# Mutating a nanobody against a LytR/AlgR family response regulator

The target was a LytR/AlgR family response regulator transcription factor from an unclassified Flavihumibacter, or possibly one domain of it.

Target sequence: MQLHELYIRNNNRRYRVALEDILLVESSNNYCRIHTTAKKSHLVRRPLEDLADKLPAEAFIRIHKSYIIGRSHIQFFEGYNVQVNDKRLPIGRAYYNELMKSMVVF

Starting nanobody, numbered sequentially along the chain: QVQLQESGGGLVQAGGSLRLSCAASGSISSDDSMGWYRQAPGKQREFVAISHNGETFYAGSVKGRFTISRDNAKNTVYLQMNSLEPEDTAVYYCNVRKLLSNYWGQGTQVTVSA

Structure prediction before any mutation:
């Protein structure tokens, strides 16, 4: 069974967020922020590890202690950075080697 | 670039009230978080309250006593602090969080005497 969306509870509502619309999830202060293609973010009162456990690895990859990115939105890697749409994100030192080994490069 | 100016700190008796203000310069959208953190002597900075896209979030220790509000037209966030306790004594910091940028004010001292 393949996951297609998340529901985020805020103010007695459950907001639907399609997985293909998720650009990245960031750990920010005491919350995670889910950034979407609609240029709108959702706050979630959960640690990033909880979201990492729920998000399918075929669609998402953790690149930093603070960032998980949607694989379908990656444009390129350059040095210790990745471009996701119009955003340039750092790759954490602890994540770099495994990330590089996981790529199929021609 | 965002610059933050806090005001409203001071000395108050237990049970009293204070209202903190923080004006931000620069471009702030409703999707940028604005909030308050505090740091007591010898302790780590801790979350107090945050305003994001019309939603508000509070630390458990201040819920029901503190109220955050935000005026997006003025790029200003407020913290109304009621029923203050000596344990609320700290430097209170204003924060603006964008995706790749995290801006902090210089802090304002709040001191609650018994």
């Amino acid at each position: 069974m393949q996951l297609h969306e998340l529901y985020i509870r805020n103010n007695n509502r459950r907001y639907r967020v399609a997985l293909e619309d998720i650009l990245l999830v960031e750990s920010s202060n005491n919350y995670c922020r889910i950034h979407t293609t609609a240029k709108k973010s959702h706050l979630v009162r959960r640690p990033l590890e909880d979201l990492a456990d729920k998000l399918p690895a075929e669609a998402f990859i953790r690149i930093h202690k603070s960032y998980i990115i949607g694989r379908s939105h990656i444009q390129f890697f350059e040095g210790y950075n990745v471009q996701v749409n119009d955003k340039r994100l750092p790759i954490g030192r602890a994540y770099y080697n495994e990330l590089m080994k996981s790529m199929v490069v021609f | 670039q965002v610059q933050l100016q806090e005001s409203g700190g001071g000395l108050v008796q237990a049970g009293g009230s204070l209202r903190l203000s923080c004006a931000a310069s620069g471009s702030i959208s409703s999707d940028d978080s604005m909030g308050w953190y505090r740091q007591a002597p010898g302790k780590q900075r801790e979350f107090v309250a945050i305003s994001h896209n019309g939603e508000t979030f509070y630390a458990g220790s201040v819920k029901g006593r503190f109220t955050i509000s935000r005026d997006n037209a003025k790029n200003t966030v407020y913290l109304q602090m009621n029923s203050l306790e000596p344990e609320d004594t700290a430097v209170y910091y204003c924060n603006v969080r964008k995706l790749l940028s995290n801006y902090w004010g210089q802090g304002t001292q709040v001191t609650v005497s018994a």

Every structure here, and every gain, loss or lack of change, was estimated by computation and not measured.

Step 1. D31R reversed a charge in the binder's CDR1, where Asp31 had rested against the target's Lys40 and Ser41 and made hydrogen bonds to Ser41. The predicted effect was strongly negative, and the starting design remained the template. The variant could not be placed on the target with confidence. A long, positive side chain beside Lys40 probably invited repulsion, and may also have been a poor fit for the bonds to Ser41.

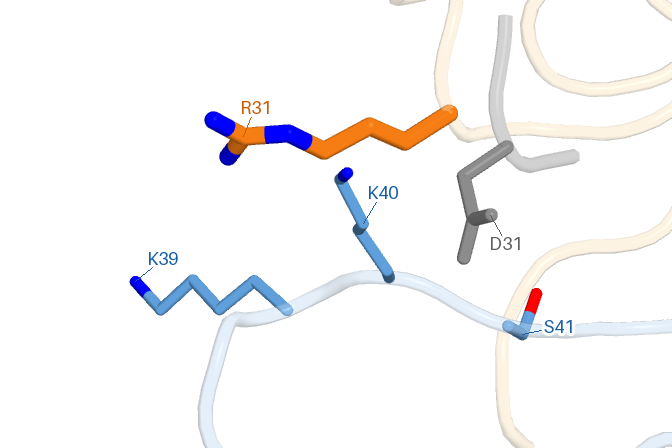
D31R near the target's Lys39, Lys40 and Ser41, with the old side chain in gray, the new one in orange and target residues in blue. Here and below, any dashes link polar atoms that lie close in one sampled model; the discussion ignores those that don't recur across predictions.

Step 2. In CDR2, H52R replaced a histidine that hydrogen-bonded to the target's Ser41 and lay against Leu43. This had a large negative predicted effect and was dropped. No reliable pose emerged, so there were no new contacts to inspect. Histidine offers a flat face and hydrogen bonding in one compact ring, which a flexible, charged arginine may have been unable to imitate.

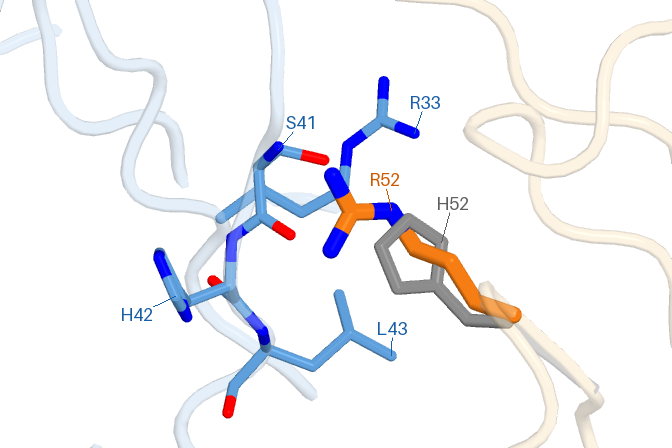
H52R, with the variant laid onto the earlier design's pose, beside the target's Arg33, Ser41, His42 and Leu43.

Step 3. E55D shortened a CDR2 glutamate that touched the target's Asn10 and Asn11 and hydrogen-bonded to the latter. The predicted effect was neutral, so the template stayed as it was. Asp55 leaned on Asn10 and bonded to it instead, while the binder's framework residue Tyr37 lost its hydrogen bond to the target's Asn29. One asparagine seemed about as good a partner for the acid as the other.

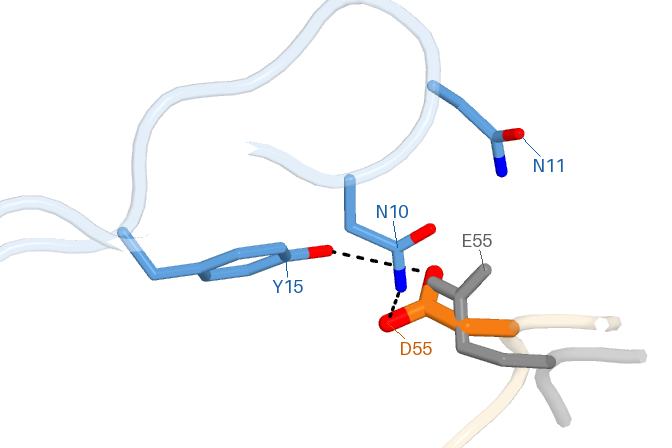
E55D with the target's Asn10, Asn11 and Tyr15.

Step 4. Next door, T56V swapped a hydroxyl for a methyl group on a binder threonine that had no lasting contact with the target. The prediction hardly moved, and the mutation was not kept. Val56 only grazed the target's Asn11. With so little surface to bury, a more hydrophobic side chain presumably had little to offer.

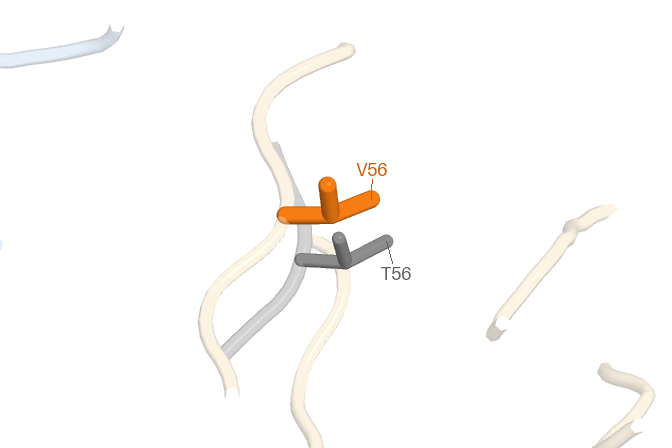
T56V, with no target residue close enough to be drawn.

Step 5. S101D put a negative charge in CDR3, at a serine that made no consistent contact with the target. The predicted effect was positive, and this variant became the template. Asp101 formed a salt bridge with the target's Lys87, and the pose shifted. The binder's Phe47 now touched Asn29, and backbone hydrogen bonds linked its Asn53 and Tyr58 to the target's Asn10 and Asn30, respectively. In exchange, the binder's Asp31 and His52 lost hydrogen bonds to Ser41, and Asp31 stopped resting on it. The new charge pair was the likeliest source of the gain, though the rearrangement may have contributed.

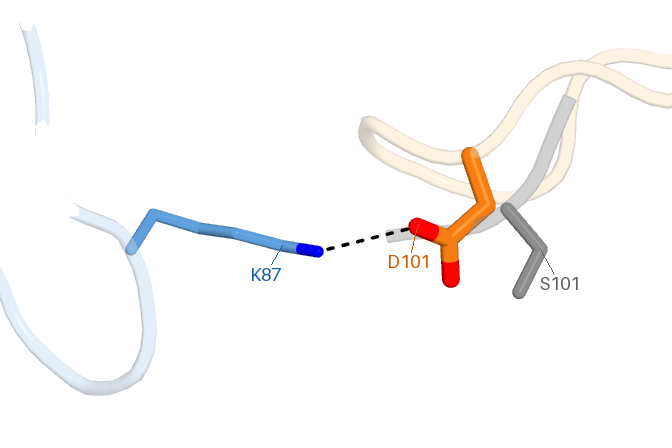
S101D and the target's Lys87, with the old binder laid onto the new pose.

Step 6. N53D turned an amide into an acid of nearly the same shape, at a CDR2 position linked to the target's Asn10 by a backbone hydrogen bond. Its predicted effect was positive, and it joined S101D in the template. Asp53 kept that bond and added another to Asn10. Meanwhile the binder's Asp31 went from simply touching the target's Lys40 to forming a salt bridge with it. The extra bond probably helped, as might a further negative charge facing a surface rich in lysine and arginine.

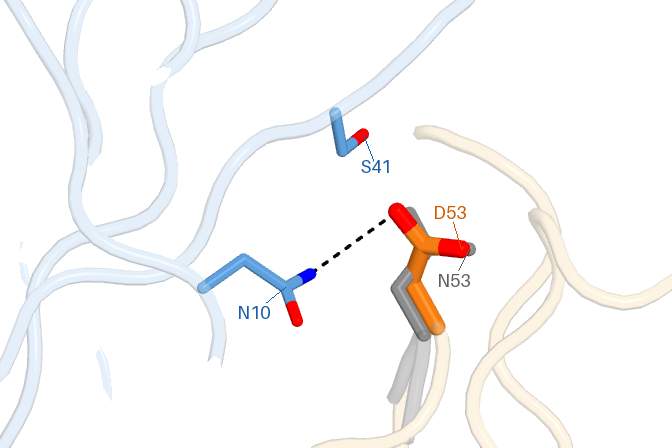
N53D beside the target's Asn10 and Ser41.

Step 7. E55D was tried again on the updated template, where the binder's Glu55 rested against the target's Asn10. The predicted effect was negligible, and Glu55 stayed. This time the aspartate made a salt bridge with the target's Arg45 in place of the Asn10 contact. Exposed salt bridges compete with water, which may be why the trade brought no net benefit.

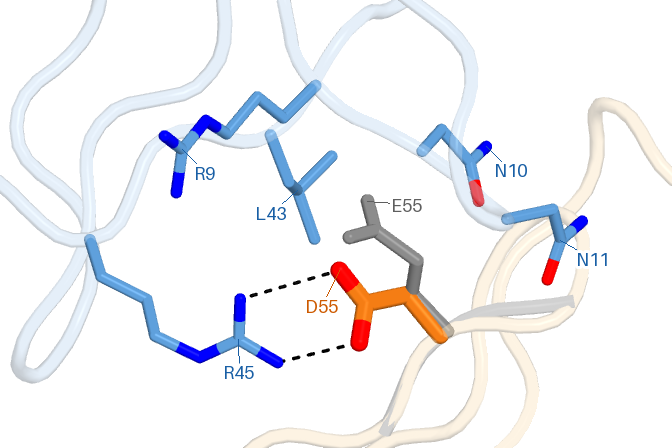
E55D among the target's Arg9, Asn10, Asn11, Leu43 and Arg45.

Step 8. F57N exchanged an aromatic ring in CDR2 for a small polar amide. Phe57 had been nestled against the target's Tyr31, Leu43 and Arg45. The predicted effect was sharply negative, leaving the template unchanged, and the variant had no trustworthy pose. A tyrosine ring, a leucine and the hydrocarbon stem of an arginine together present a largely nonpolar patch, which asparagine was probably too small and too polar to cover.

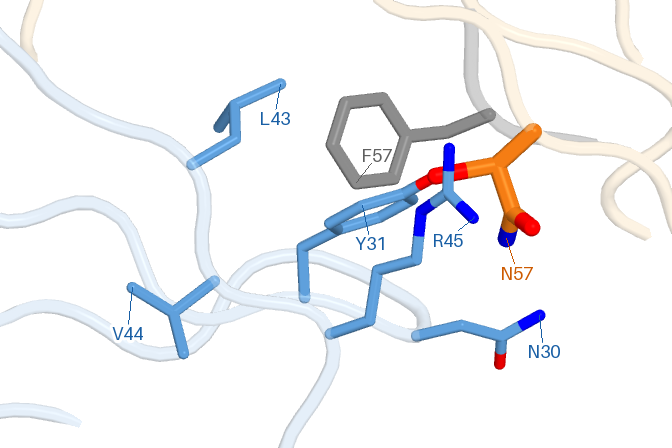
F57N with the target's Asn30, Tyr31, Leu43, Val44 and Arg45.

Step 9. R97Q removed a positive charge from CDR3. Arg97 had formed a salt bridge with the target's Glu26 while lying against the target's Arg33, close to a charge like its own. A strongly negative predicted effect ruled the mutation out. Gln97 hydrogen-bonded to both Glu26 and Arg33 and still lay against the latter, and the binder's Asp31 picked up packing against Lys40. Those contacts looked reasonable, but the bridge to Glu26 was apparently worth more than neutral hydrogen bonds and relief from repulsion combined.

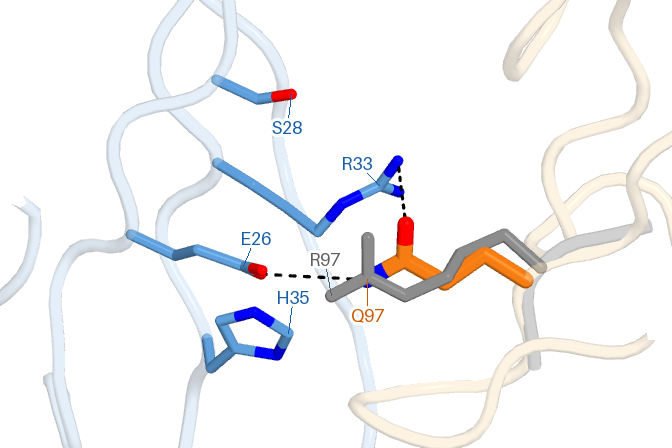
R97Q facing the target's Glu26, Ser28, Arg33 and His35.

Step 10. R97Y put an aromatic ring in place of the same arginine, the partner of the target's Glu26 and neighbor of Arg33. The predicted effect was negative, though less so than with glutamine, and the template kept Arg97. Tyr97 hydrogen-bonded to Glu26 and pressed against Arg33 and His35, while the binder's Asp31 lost its salt bridge to Lys40. The ring's broader contact may have softened the loss, but both neutral replacements pointed to the value of a positive charge opposite Glu26.

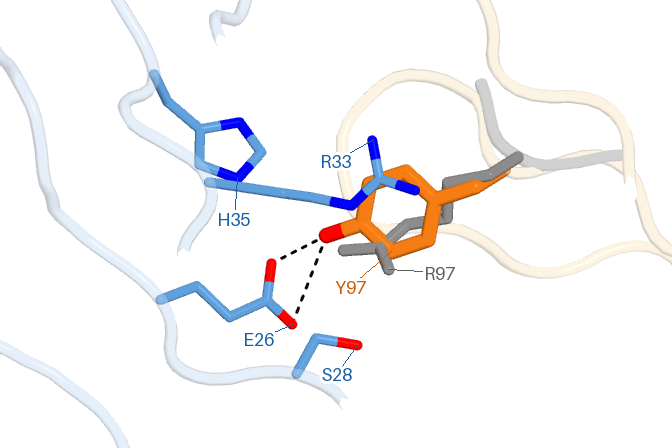
R97Y facing the target's Glu26, Ser28, Arg33 and His35.

Step 11. D31Q returned to CDR1, replacing the aspartate paired with the target's Lys40 by a longer, uncharged side chain. There was no appreciable predicted effect, and Asp31 was retained. Gln31 lay against Lys40 without a salt bridge. Unlike the charge at position 97, this one seemed dispensable, perhaps because glutamine could stay in touch with the lysine without repelling it.

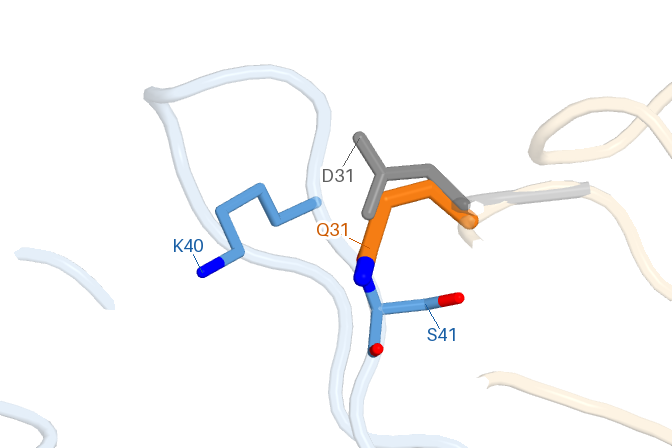
D31Q next to the target's Lys40 and Ser41.

Step 12. L99T introduced a smaller, more polar residue in CDR3, where Leu99 now rested on the target's Lys39. The predicted effect came out neutral, and the template did not change. Thr99 merely brushed the target's Arg33, His35 and Lys87, and the binder's Arg97 stopped packing against Arg33. That so much contact could go without a penalty suggested the leucine had been contributing little.

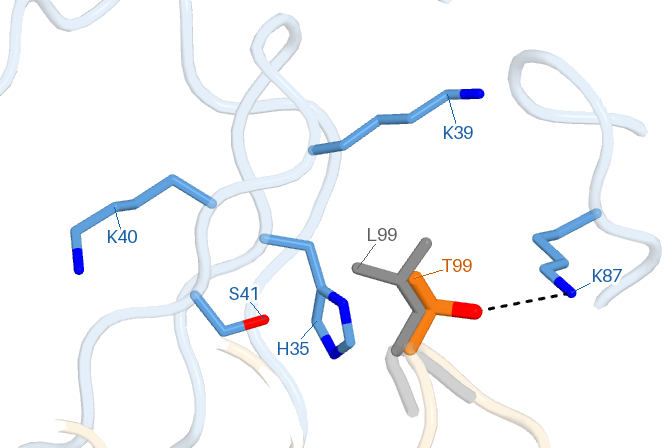
L99T with the target's His35, Lys39, Lys40, Ser41 and Lys87.

Step 13. F57V put a small hydrophobic residue in place of the binder's ring that covered the target's Tyr31, Leu43 and Arg45. The predicted effect was negative, so Phe57 stayed. Val57 still touched Tyr31 and Arg45 but no longer reached Leu43, and the binder's Glu55 gained a hydrogen bond to the backbone of Asn11. Valine cost less than asparagine had, which suggested that both nonpolar character and size mattered here.

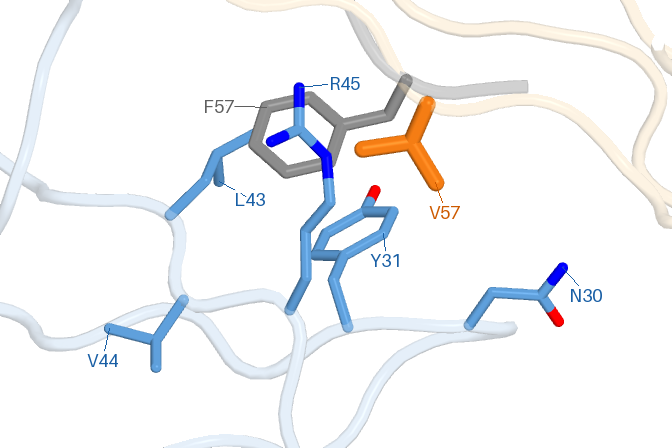
F57V with the target's Asn30, Tyr31, Leu43, Val44 and Arg45.

Step 14. With D31T, a short, branched residue replaced the binder's aspartate that bridged to the target's Lys40. The mutation had a negative predicted effect and was set aside. Thr31 made no sustained contact with the target. Taken with the glutamine and arginine variants, this suggested that position 31 needed to reach Lys40 without bringing a positive charge.

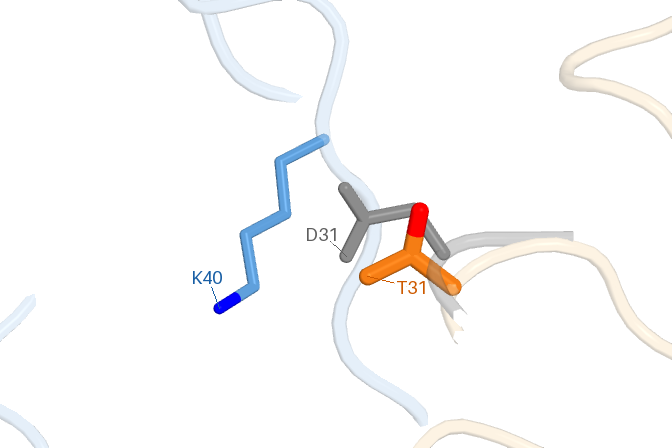
D31T and the target's Lys40.

Step 15. L100K placed a positive charge in CDR3, at a leucine that sat against the target's His35 and Lys87. The predicted effect was negative by a wide margin, and Leu100 was kept. Lys100 made only glancing contact with the target's Asp86 and Lys87. New hydrogen bonds, from the binder's Glu55 to the Asn11 backbone and a backbone bond between its Leu99 and Lys87, did not compensate. The mutation probably paid twice, giving up hydrophobic packing and setting one lysine beside another.

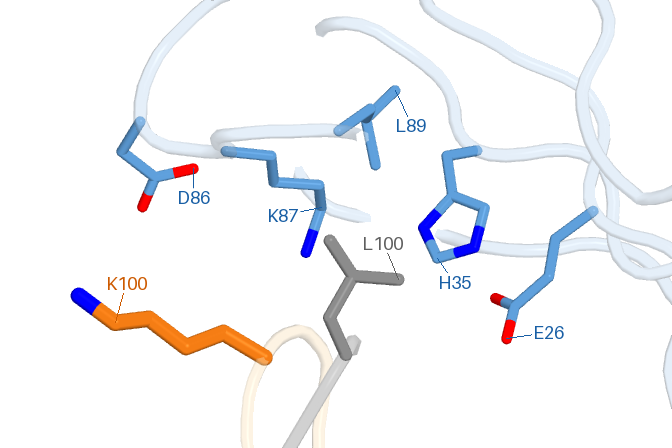
L100K among the target's Glu26, His35, Asp86, Lys87 and Leu89.

Step 16. L99G removed the side chain altogether from the CDR3 leucine that leaned on the target's Lys39. Here the predicted effect was positive, and the variant became the template. Gly99 had only faint contact with the target's Arg33 and His35, so the contacts did not explain the gain. Glycine can adopt backbone angles that are difficult for both leucine and threonine, and it may have let the loop settle more comfortably.

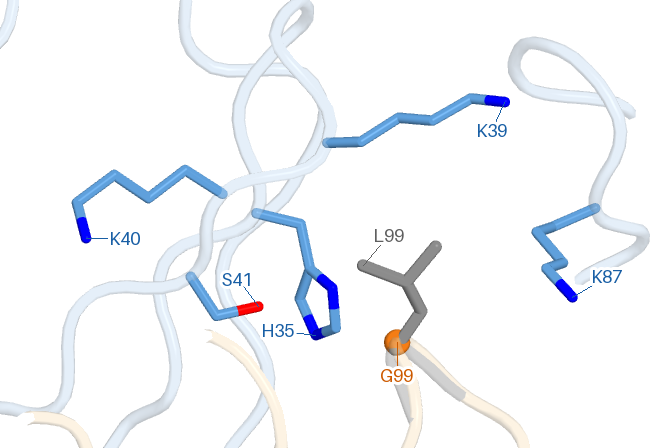
L99G with the target's His35, Lys39, Lys40, Ser41 and Lys87.

The best design overall carried N53D, L99G and S101D. It was predicted to be far better than the start, with moderate confidence in the modelled interface.

Final sequence: QVQLQESGGGLVQAGGSLRLSCAASGSISSDDSMGWYRQAPGKQREFVAISHDGETFYAGSVKGRFTISRDNAKNTVYLQMNSLEPEDTAVYYCNVRKGLDNYWGQGTQVTVSA

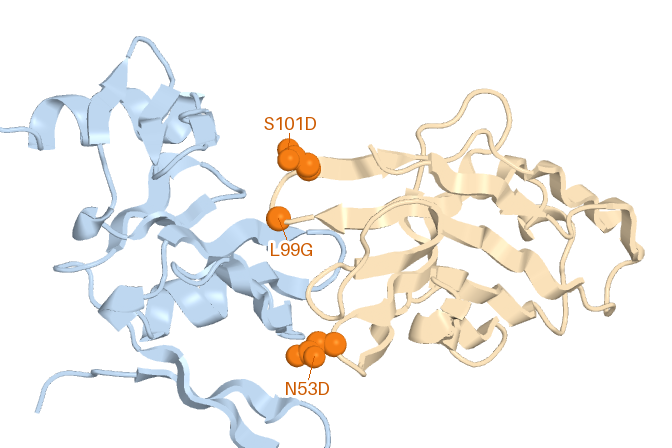
The whole final complex, with the target in pale blue, the binder in pale orange and the side chains that differ from the start as orange spheres.

For this target, the predictions favored a binder that covered the nonpolar patches and matched the charges around them. Position 57 did best with a large hydrophobic ring over the target's Tyr31, Leu43 and Arg45. The binder's Phe47 and Ile50 also lay on Tyr31, although neither was varied. Leucine at 100, against His35 and Lys87, and histidine at 52, against Ser41 and Leu43, were each preferred to the one basic replacement tried.

Among charges, the predictions favored arginine at 97 opposite the target's Glu26, aspartate at 101 opposite Lys87, and aspartate at 53, which in the final model reached both Asn10 and Lys40. Position 31 accepted aspartate or glutamine against Lys40. Position 55 took either acid, position 56 took threonine or valine, and position 99 did best as glycine.

The changes to avoid, by these predictions, were a smaller side chain at 57, a neutral one at 97, a residue at 31 that lost touch with Lys40, and new positive charge at 31, 52 or 100 against this largely basic face.